# Side-chain changes in a nanobody designed against PqqD

The target is the pyrroloquinoline quinone biosynthesis peptide chaperone PqqD from unclassified Rhodospirillales.

Target sequence: MNPALSEDGILVLPPWVRLRFDPVRGRHVLLAPERVLFPCPTAVAILERLGEGRRFGDLVETLAAEFDAPREVIARDVRAMMEDLLAQDFLTLRPSETVDG

Starting nanobody, numbered sequentially like the target: QVQLVESGGGLVQAGGSLRLSCAASRSDVFVDSMGWYRQAPGKQRELVADISRGRSTNYADSVKGRFTIARDNAKNTAYLQMNSLKPEDTAVYYCNAGVGFLEQTNLWGQGTQVTVSS

Co-folded model of the target and the binder:
Amino acid sequence: MNPALSEDGILVLPPWVRLRFDPVRGRHVLLAPERVLFPCPTAVAILERLGEGRRFGDLVETLAAEFDAPREVIARDVRAMMEDLLAQDFLTLRPSETVDG
Amino acid sequence: QVQLVESGGGLVQAGGSLRLSCAASRSDVFVDSMGWYRQAPGKQRELVADISRGRSTNYADSVKGRFTIARDNAKNTAYLQMNSLKPEDTAVYYCNAGVGFLEQTNLWGQGTQVTVSS
Repeated sequence: MNPALSEDGILVLPPWVRLRFDPVRGRHVLLAPERVLFPCPTAVAILERLGEGRRFGDLVETLAAEFDAPREVIARDVRAMMEDLLAQDFLTLRPSETVDG
Repeated sequence: QVQLVESGGGLVQAGGSLRLSCAASRSDVFVDSMGWYRQAPGKQRELVADISRGRSTNYADSVKGRFTIARDNAKNTAYLQMNSLKPEDTAVYYCNAGVGFLEQTNLWGQGTQVTVSS
């Protein structure tokens, strides 16, 4: 079962996943213990903004301003990327800190 | 399947202008970089200009100040405005685009002839 990514979801790279530049290939790699992905430059820029955890809605607003693009276009593209990473365990949702938790 | 649809080439006198267009055939796919390479007879294909999703641009030295690249991210379309054309700009111009976030595929257009007469 894959929970839907909400506006309030807090996205973070898990401690076993690293984003590294590979000088031999001349590109970034997203590393997990038994798997590797090769994110495009835009995906790298997005992943670098996650820090110790980033709310999905806030990430979308930041990227819309930086790319000077409609929020709806940014949200569609970023959601698709994030849900793919979540499904492959390259990304996690941090537990909620809301009062109903 | 996603294809690149090119238009806008042709024959022009030196000093003239042309505008090339390149559109991805689907708007529901993520297109990262877009740009043009060119190949003159007997020469290797060379970068002319590219533009990132965030609209950061890169130009070959031989075209700086004369060519301008832009993109419309909602339509997955890029445009190359070519001004002050020289006979040395004569080539087949190929659109190139990176498609996909996590396993990017590079697509090439079929090519557009640009001919600049002296």

All structures and outcomes described here come from computation, and none has been measured.

## Ser27→Tyr/Phe101→Leu

The starting nanobody is the first reference, the best design so far against which a mutant is judged. Its Ser27, in CDR1, has no steady contact. Its Phe101, in CDR3, packs against target Ala43, Asp77 and Met81 and shares a backbone hydrogen bond with Cys40.

The mutant is computed to be unfavorable and cannot be placed reliably on the target. Leucine may fill the ring's space poorly, although either change could be responsible.

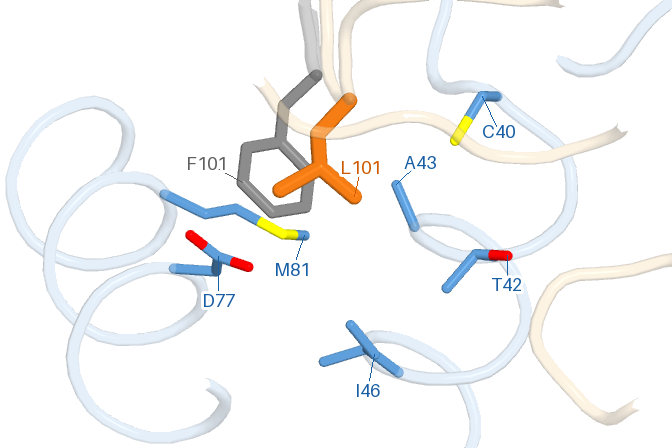
Phe101→Leu, with the old side chain in gray, the new one in orange, and target residues including Ala43, Asp77 and Met81 in blue. The close-ups each come from a single predicted structure, whose polar contacts are dashed; some don't hold up in repeat predictions, and the text doesn't count them.

## Phe101→Gln/Leu102→Ile

Binder Phe101 now changes with its neighbor Leu102, which lies against target Pro39, Asp84 and Leu85 and pairs with the backbone of Phe38. The result is a large predicted loss, with no dependable binding mode. Burying a polar amide beside target Met81 is plausibly costly, but the two effects are not separated.

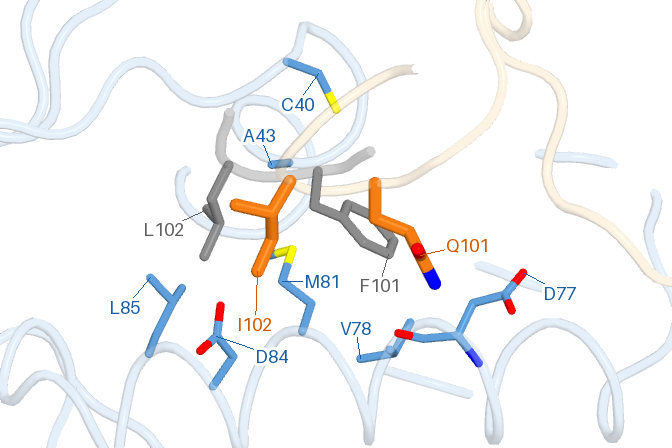
Phe101→Gln/Leu102→Ile beside target Cys40, Met81, Asp84 and Leu85.

## Phe30→Tyr/Phe101→Arg/Leu102→Tyr

The same CDR3 pair is replaced along with binder Phe30, which rests on target Thr42 and Asp77. This mutant is far inferior by the score, and its placement is uncertain. All three changes add polar groups to nonpolar side chains, and these may give up water without finding partners.

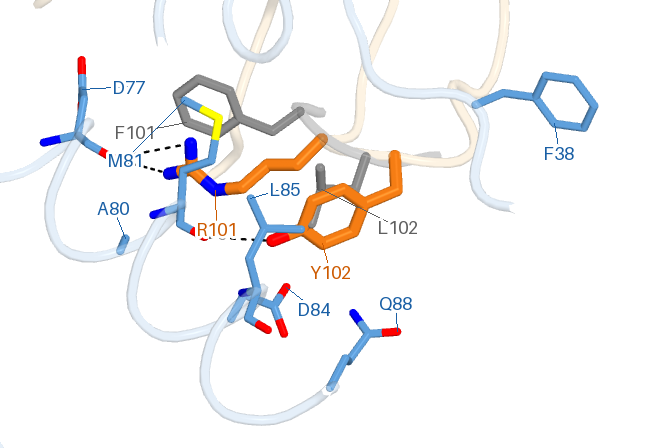
Phe101→Arg/Leu102→Tyr with target Phe38, Asp77, Met81 and Asp84.

## Asp32→Asn

In CDR1, binder Asp32 touches target Cys40 and hydrogen-bonds to both the backbone and side chain of Thr42. The change is expected to reduce affinity, and no trustworthy complex emerges. Asparagine nearly preserves the shape but removes the charge, which suggests that Thr42 prefers a carboxylate as its hydrogen-bond acceptor.

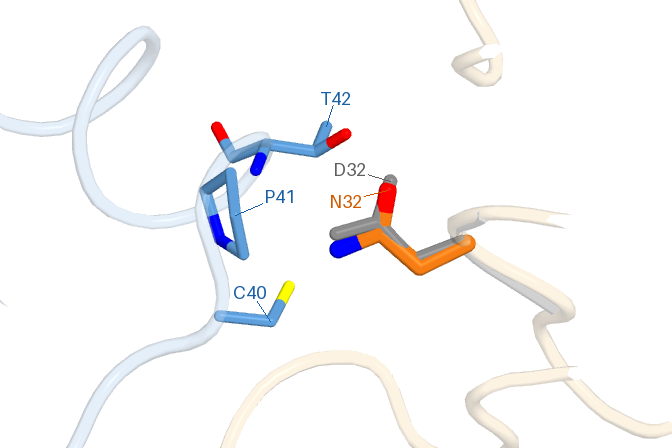
Asp32→Asn, laid onto the reference pose, near target Cys40, Pro41 and Thr42.

## Asp32→Met

A flexible thioether replaces the same binder carboxylate at target Thr42. The mutant underperforms in silico, leaving its contacts undefined. Methionine offers packing surface but is a poor acceptor, so it probably cannot replace the two hydrogen bonds.

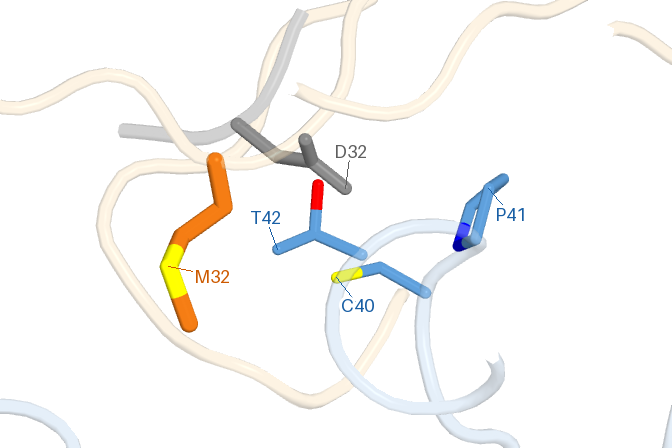
Asp32→Met beside target Cys40, Pro41 and Thr42.

## Arg55→Gly

Binder Arg55, in CDR2, hydrogen-bonds to the backbone of target Phe67 and Asp68 and forms a salt bridge with Asp68. Removing its side chain brings a predicted loss and an unsettled binding mode. The likely cost is the polar attachment to this target loop, perhaps compounded by glycine's flexibility.

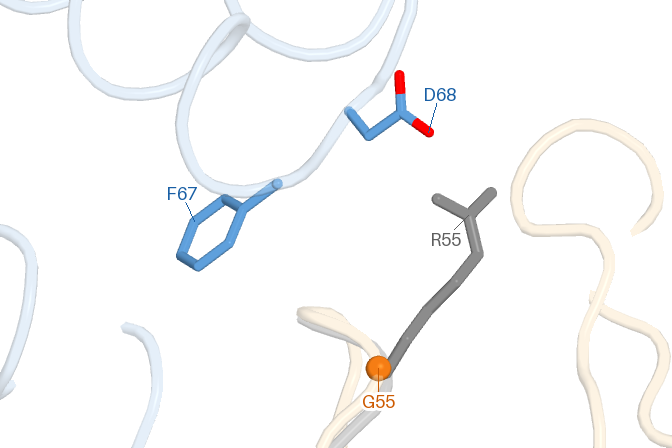
Arg55→Gly, superimposed on the reference pose, with target Phe67 and Asp68.

## Gly54→Leu/Gly100→Ser/Phe101→Tyr

Binder Gly54 and Gly100 only graze target Phe67 and Cys40, respectively, whereas the Phe101 ring sits against Ala43, Asp77 and Met81. The combination is computed to be unfavorable, and no clear arrangement is found. Each change adds bulk, so crowding is possible, but it cannot be assigned to one position.

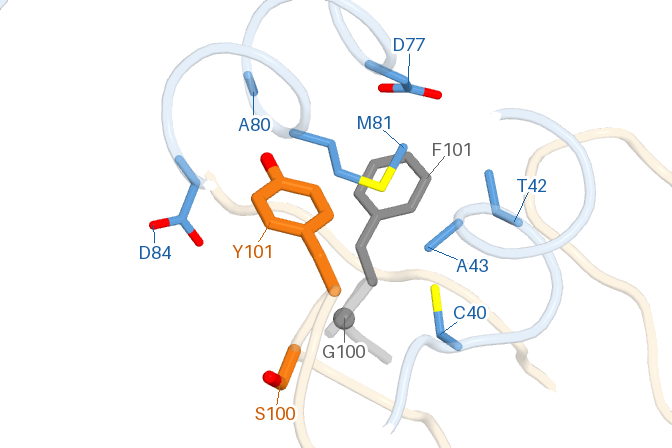
Gly100→Ser/Phe101→Tyr among target Cys40, Ala43, Asp77 and Met81.

## Asp32→Gly

This change deletes the binder side chain that meets target Cys40 and Thr42. The mutant is inferior by the score and lacks a reliable pose. An amide, a thioether and an empty site have now all fallen short of aspartate, pointing to the carboxylate as the useful feature.

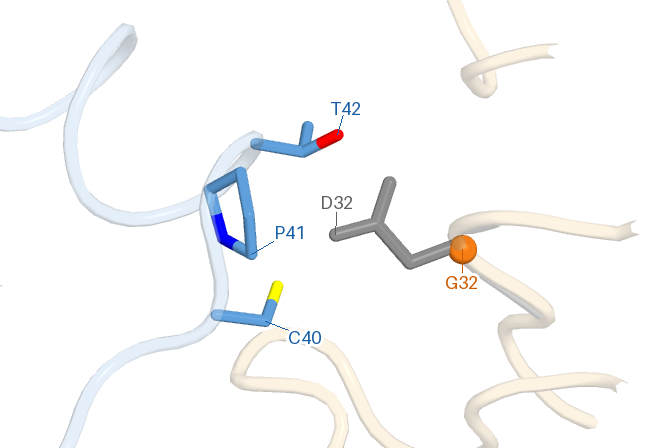
Asp32→Gly, laid onto the reference pose, beside target Cys40, Pro41 and Thr42.

## Phe30→Gln/Asp32→Ile/Arg53→His

Binder Phe30 and Asp32 both contact target Thr42, while binder Arg53 forms a salt bridge with target Asp77. Replacing all three is expected to reduce affinity sharply. The new contacts cannot be read with confidence. Ring packing, a carboxylate and an ion pair are given up together, and any of them may matter.

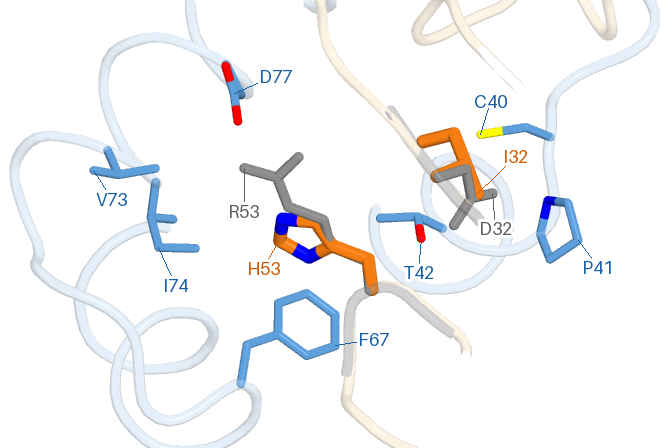
Asp32→Ile/Arg53→His, placed on the reference pose, with target Thr42, Phe67, Ile74 and Asp77.

## Ser27→Asp/Phe101→Asn

Binder Ser27, which has no regular partner, becomes acidic, and the Phe101 ring at target Ala43 and Met81 becomes a short amide. A large predicted loss follows, without a credible complex. Asparagine seems too small and polar for this site between helices, though the added charge may contribute.

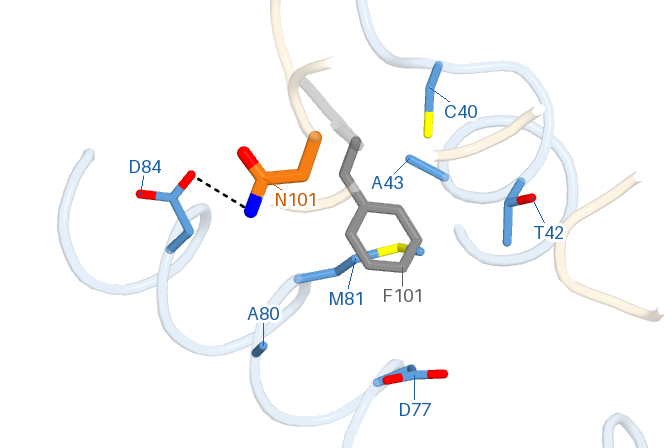
Phe101→Asn with target Cys40, Ala43, Asp77 and Met81.

## Gly100→Thr

Binder Gly100 makes only glancing contact with target Cys40 and directly precedes Phe101. The mutant underperforms badly in silico and has no well-defined placement. Direct contacts do not explain so large an effect. Glycine may allow a CDR3 conformation that a β-branched residue resists.

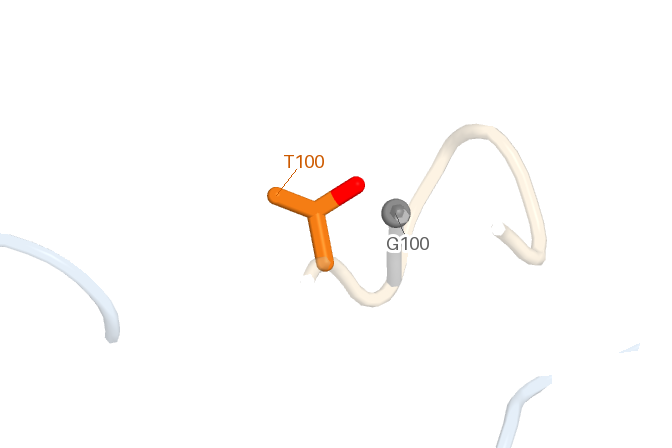
Gly100→Thr, with no target residue close enough to be drawn.

## Leu102→Ile

Here binder Leu102 changes alone, from a position against target Pro39, Asp84 and Leu85 with a backbone bond to Phe38. The change is computed to be favorable, and the mutant becomes the reference.

Ile102 keeps target Pro39 and Leu85 and trades Asp84 for Leu37, a more hydrophobic setting that probably suits it. The backbone bond with target Phe38 passes to binder Glu103, which also packs against that residue, and binder Ser27 gains a backbone hydrogen bond to target Arg76. In hindsight, the predicted loss with Phe101→Gln/Leu102→Ile most likely comes from the glutamine.

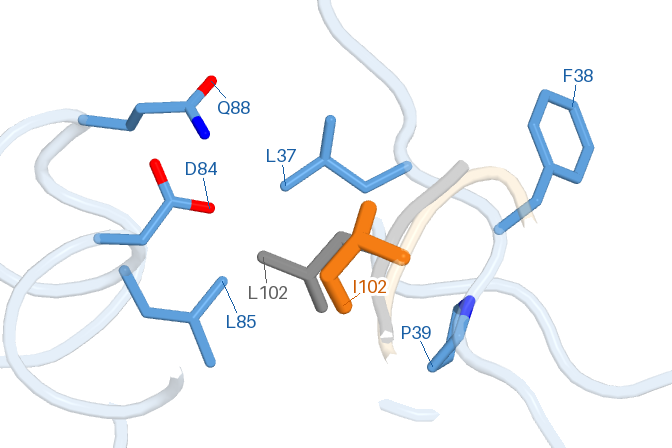
Leu102→Ile among target Leu37, Phe38, Pro39, Asp84 and Leu85.

## Asp28→Glu/Asp32→Glu/Arg53→Phe

In the new reference, binder Asp28 has no steady contact, and Asp32 touches target Cys40 and hydrogen-bonds to Thr42. Binder Arg53 lies against target Phe67 while pairing with Asp77. The mutant delivers a large predicted gain, and all three changes are carried forward.

Glu28 reaches target Arg76. Glu32 contacts target Cys40 and Pro41 and bonds to both the backbone and side chain of Thr42. Phe53 gives up the salt bridge and packs against target Phe67 and Ile74. Longer acids may reach their partners more easily, and a ring should suit that nonpolar patch, but no single change can take the credit.

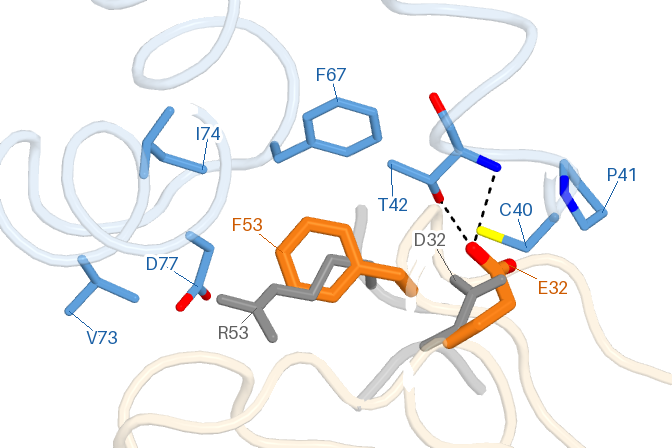
Asp32→Glu/Arg53→Phe with target Pro41, Thr42, Phe67, Ile74 and Asp77.

## Gly54→Ile

Next to the new ring, binder Gly54 just brushes target Phe67. Isoleucine here is expected to reduce affinity. It does pack against Phe67, but binder Glu28 leaves target Arg76, and Glu32 loses target Pro41 and the Thr42 backbone bond. The branched side chain may shift the nanobody, buying a local contact at the expense of CDR1.

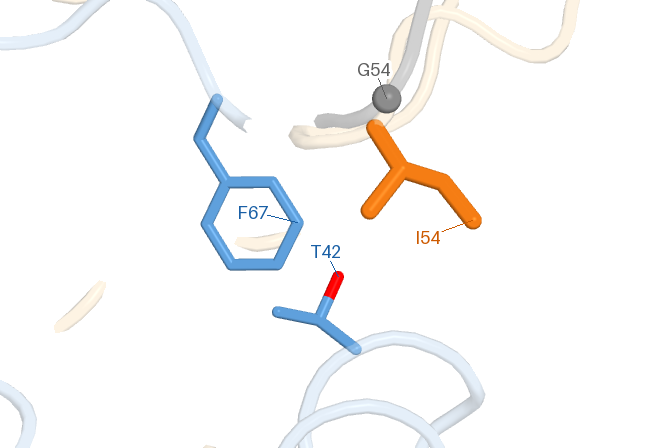
Gly54→Ile near target Thr42 and Phe67.

## Glu32→Asn/Arg55→Gly/Phe101→Trp

Binder Glu32 hydrogen-bonds to target Thr42, and Arg55 to the backbone of target Phe67. Binder Phe101 now contacts target Ile46 as well as Ala43, Asp77 and Met81. By the score, the mutant is far inferior.

Trp101 keeps those contacts, adds target Thr42 and Val78, and hydrogen-bonds to the Asp77 backbone. However, Asn32 loses target Pro41 and the Thr42 backbone, and Gly55 has no lasting contact. Asparagine at 32 and glycine at 55 were each unfavorable in earlier predictions, so tryptophan's own effect remains unknown.

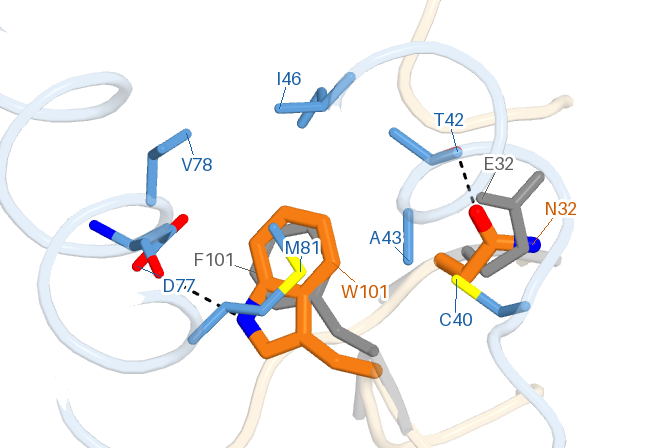
Glu32→Asn/Phe101→Trp with target Thr42, Ile46, Asp77, Val78 and Met81.

## Phe30→Leu

An aliphatic side chain replaces the binder ring lying on target Thr42 and Asp77. This single change is computed to be strongly unfavorable, and the pose becomes uncertain. Hydrophobicity alone appears insufficient. The flat ring may be needed to span the two target helices or to support CDR1.

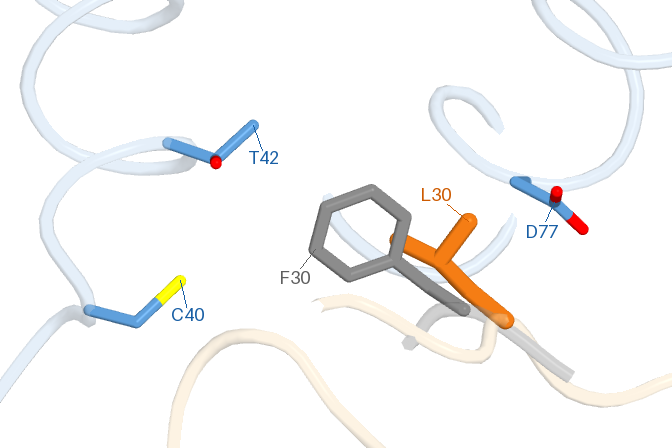
Phe30→Leu beside target Cys40, Thr42 and Asp77.

## Gly54→Asn/Gly98→Asn

Binder Gly54 lightly touches target Phe67, and Gly98, in CDR3, has no consistent target contact. The mutant outperforms the reference in silico and replaces it.

Asn54 packs against target Phe67, while Asn98 still has no steady partner on the target. Lacking isoleucine's β-branch, asparagine may fit at 54 without disturbing CDR1. An indirect contribution from Asn98 is also possible.

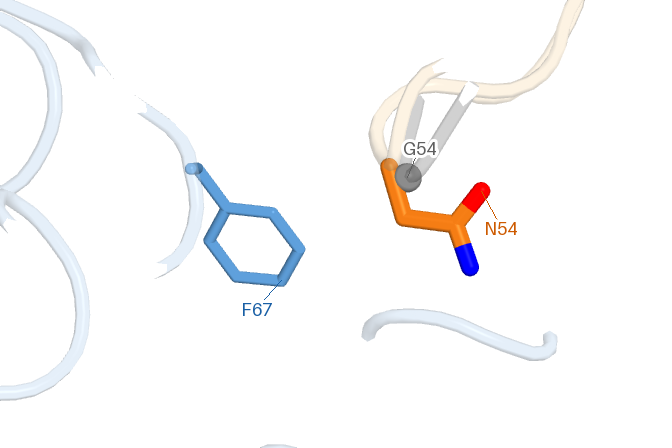
Gly54→Asn next to target Phe67.

## Phe53→Tyr/Ile102→His

Binder Phe53 sits on target Phe67 and Ile74, and Ile102 on target Leu37, Pro39 and Leu85. Making both more polar gives a predicted loss.

Tyr53 keeps its packing, extends to target Thr42 and hydrogen-bonds to Asp77. His102 bonds to target Asp84, Gln88 and the Phe38 backbone but leaves Pro39 and Leu85. Target Arg76 switches from binder Ser27 and Glu28 to binder Asn73 and Ala74, and binder Arg55 loses its backbone partner. The new hydrogen bonds apparently do not repay the lost contacts and the cost of burying polar groups.

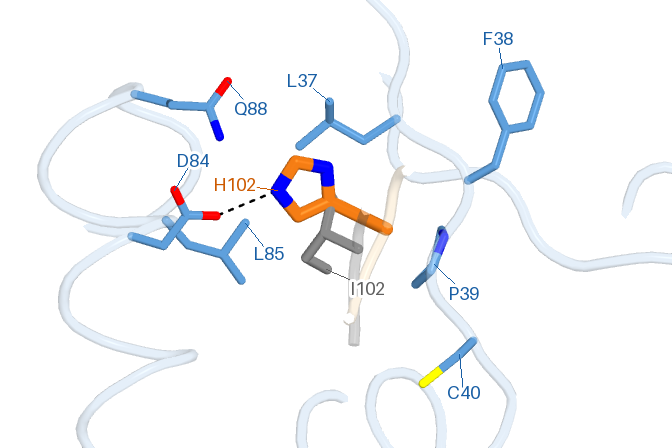
Ile102→His among target Leu37, Phe38, Pro39, Asp84, Leu85 and Gln88.

## Phe101→Asp/Ile102→Leu

An acid replaces the binder ring at target Ala43, Ile46, Asp77 and Met81, while Ile102, at target Leu37, Pro39 and Leu85, reverts to leucine. The pair is expected to reduce affinity greatly.

Asp101 retains only target Met81 and lies near the like charge of Asp84. Leu102 touches target Pro39 and Asp84, and CDR1 loses its hold on target Arg76. Lost packing and repulsion probably both contribute, alongside the reversal of an earlier predicted gain.

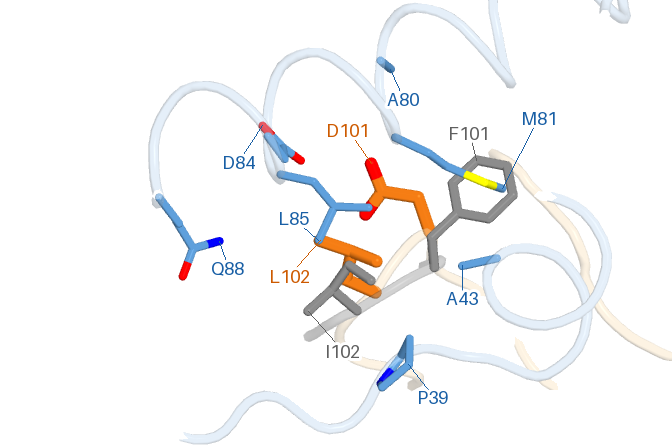
Phe101→Asp/Ile102→Leu with target Pro39, Ala43, Met81, Asp84 and Leu85.

## The final design and what the predictions favor

The best design overall carries Asp28→Glu/Asp32→Glu/Arg53→Phe/Gly54→Asn/Gly98→Asn/Leu102→Ile. It is far superior to the starting nanobody by the score, and its interface is predicted with confidence.

Final sequence: QVQLVESGGGLVQAGGSLRLSCAASRSEVFVESMGWYRQAPGKQRELVADISFNRSTNYADSVKGRFTIARDNAKNTAYLQMNSLKPEDTAVYYCNANVGFIEQTNLWGQGTQVTVSS

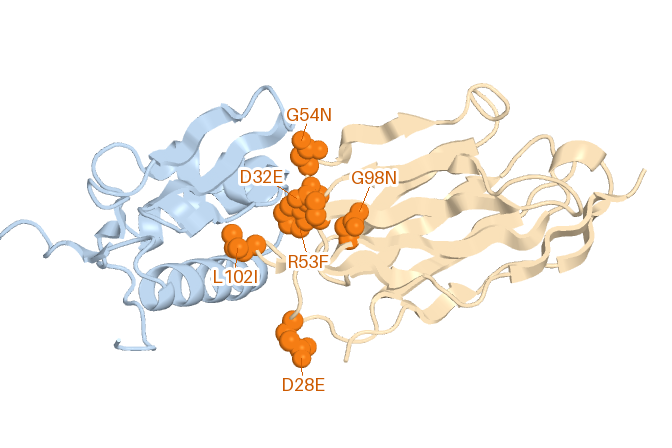
The whole final complex, with the target in pale blue, the binder in pale orange and the side chains that differ from the start as orange spheres.

In CDR3, the predictions favor a hydrophobic pair preceded by Gly100. Binder Phe101 lodges among target Ala43, Ile46, Asp77 and Met81 while its backbone pairs with Cys40, and binder Ile102 covers target Leu37, Pro39 and Leu85. In CDR1, they favor phenylalanine at 30 and a carboxylate at 32 to accept hydrogen bonds from target Thr42. Binder Ser27 and Glu28 extend this contact to target Arg76.

In CDR2, the favored design sets Phe53 against target Phe67 and Ile74, with Asn54 alongside and Arg55 bonded to the target backbone. Glu28, Glu32, Phe53, Asn54 and Asn98 arrive only in combinations, so their separate value is uncertain.

The predictions argue against neutral residues at binder position 32, leucine at 30, glycine at 55 and β-branched side chains at 54 or 100. They also disfavor every combination tried that replaces Phe101 or puts a polar group at 102. Added contacts appear to help only when the existing nonpolar packing and the hydrogen bonds to target Thr42 survive.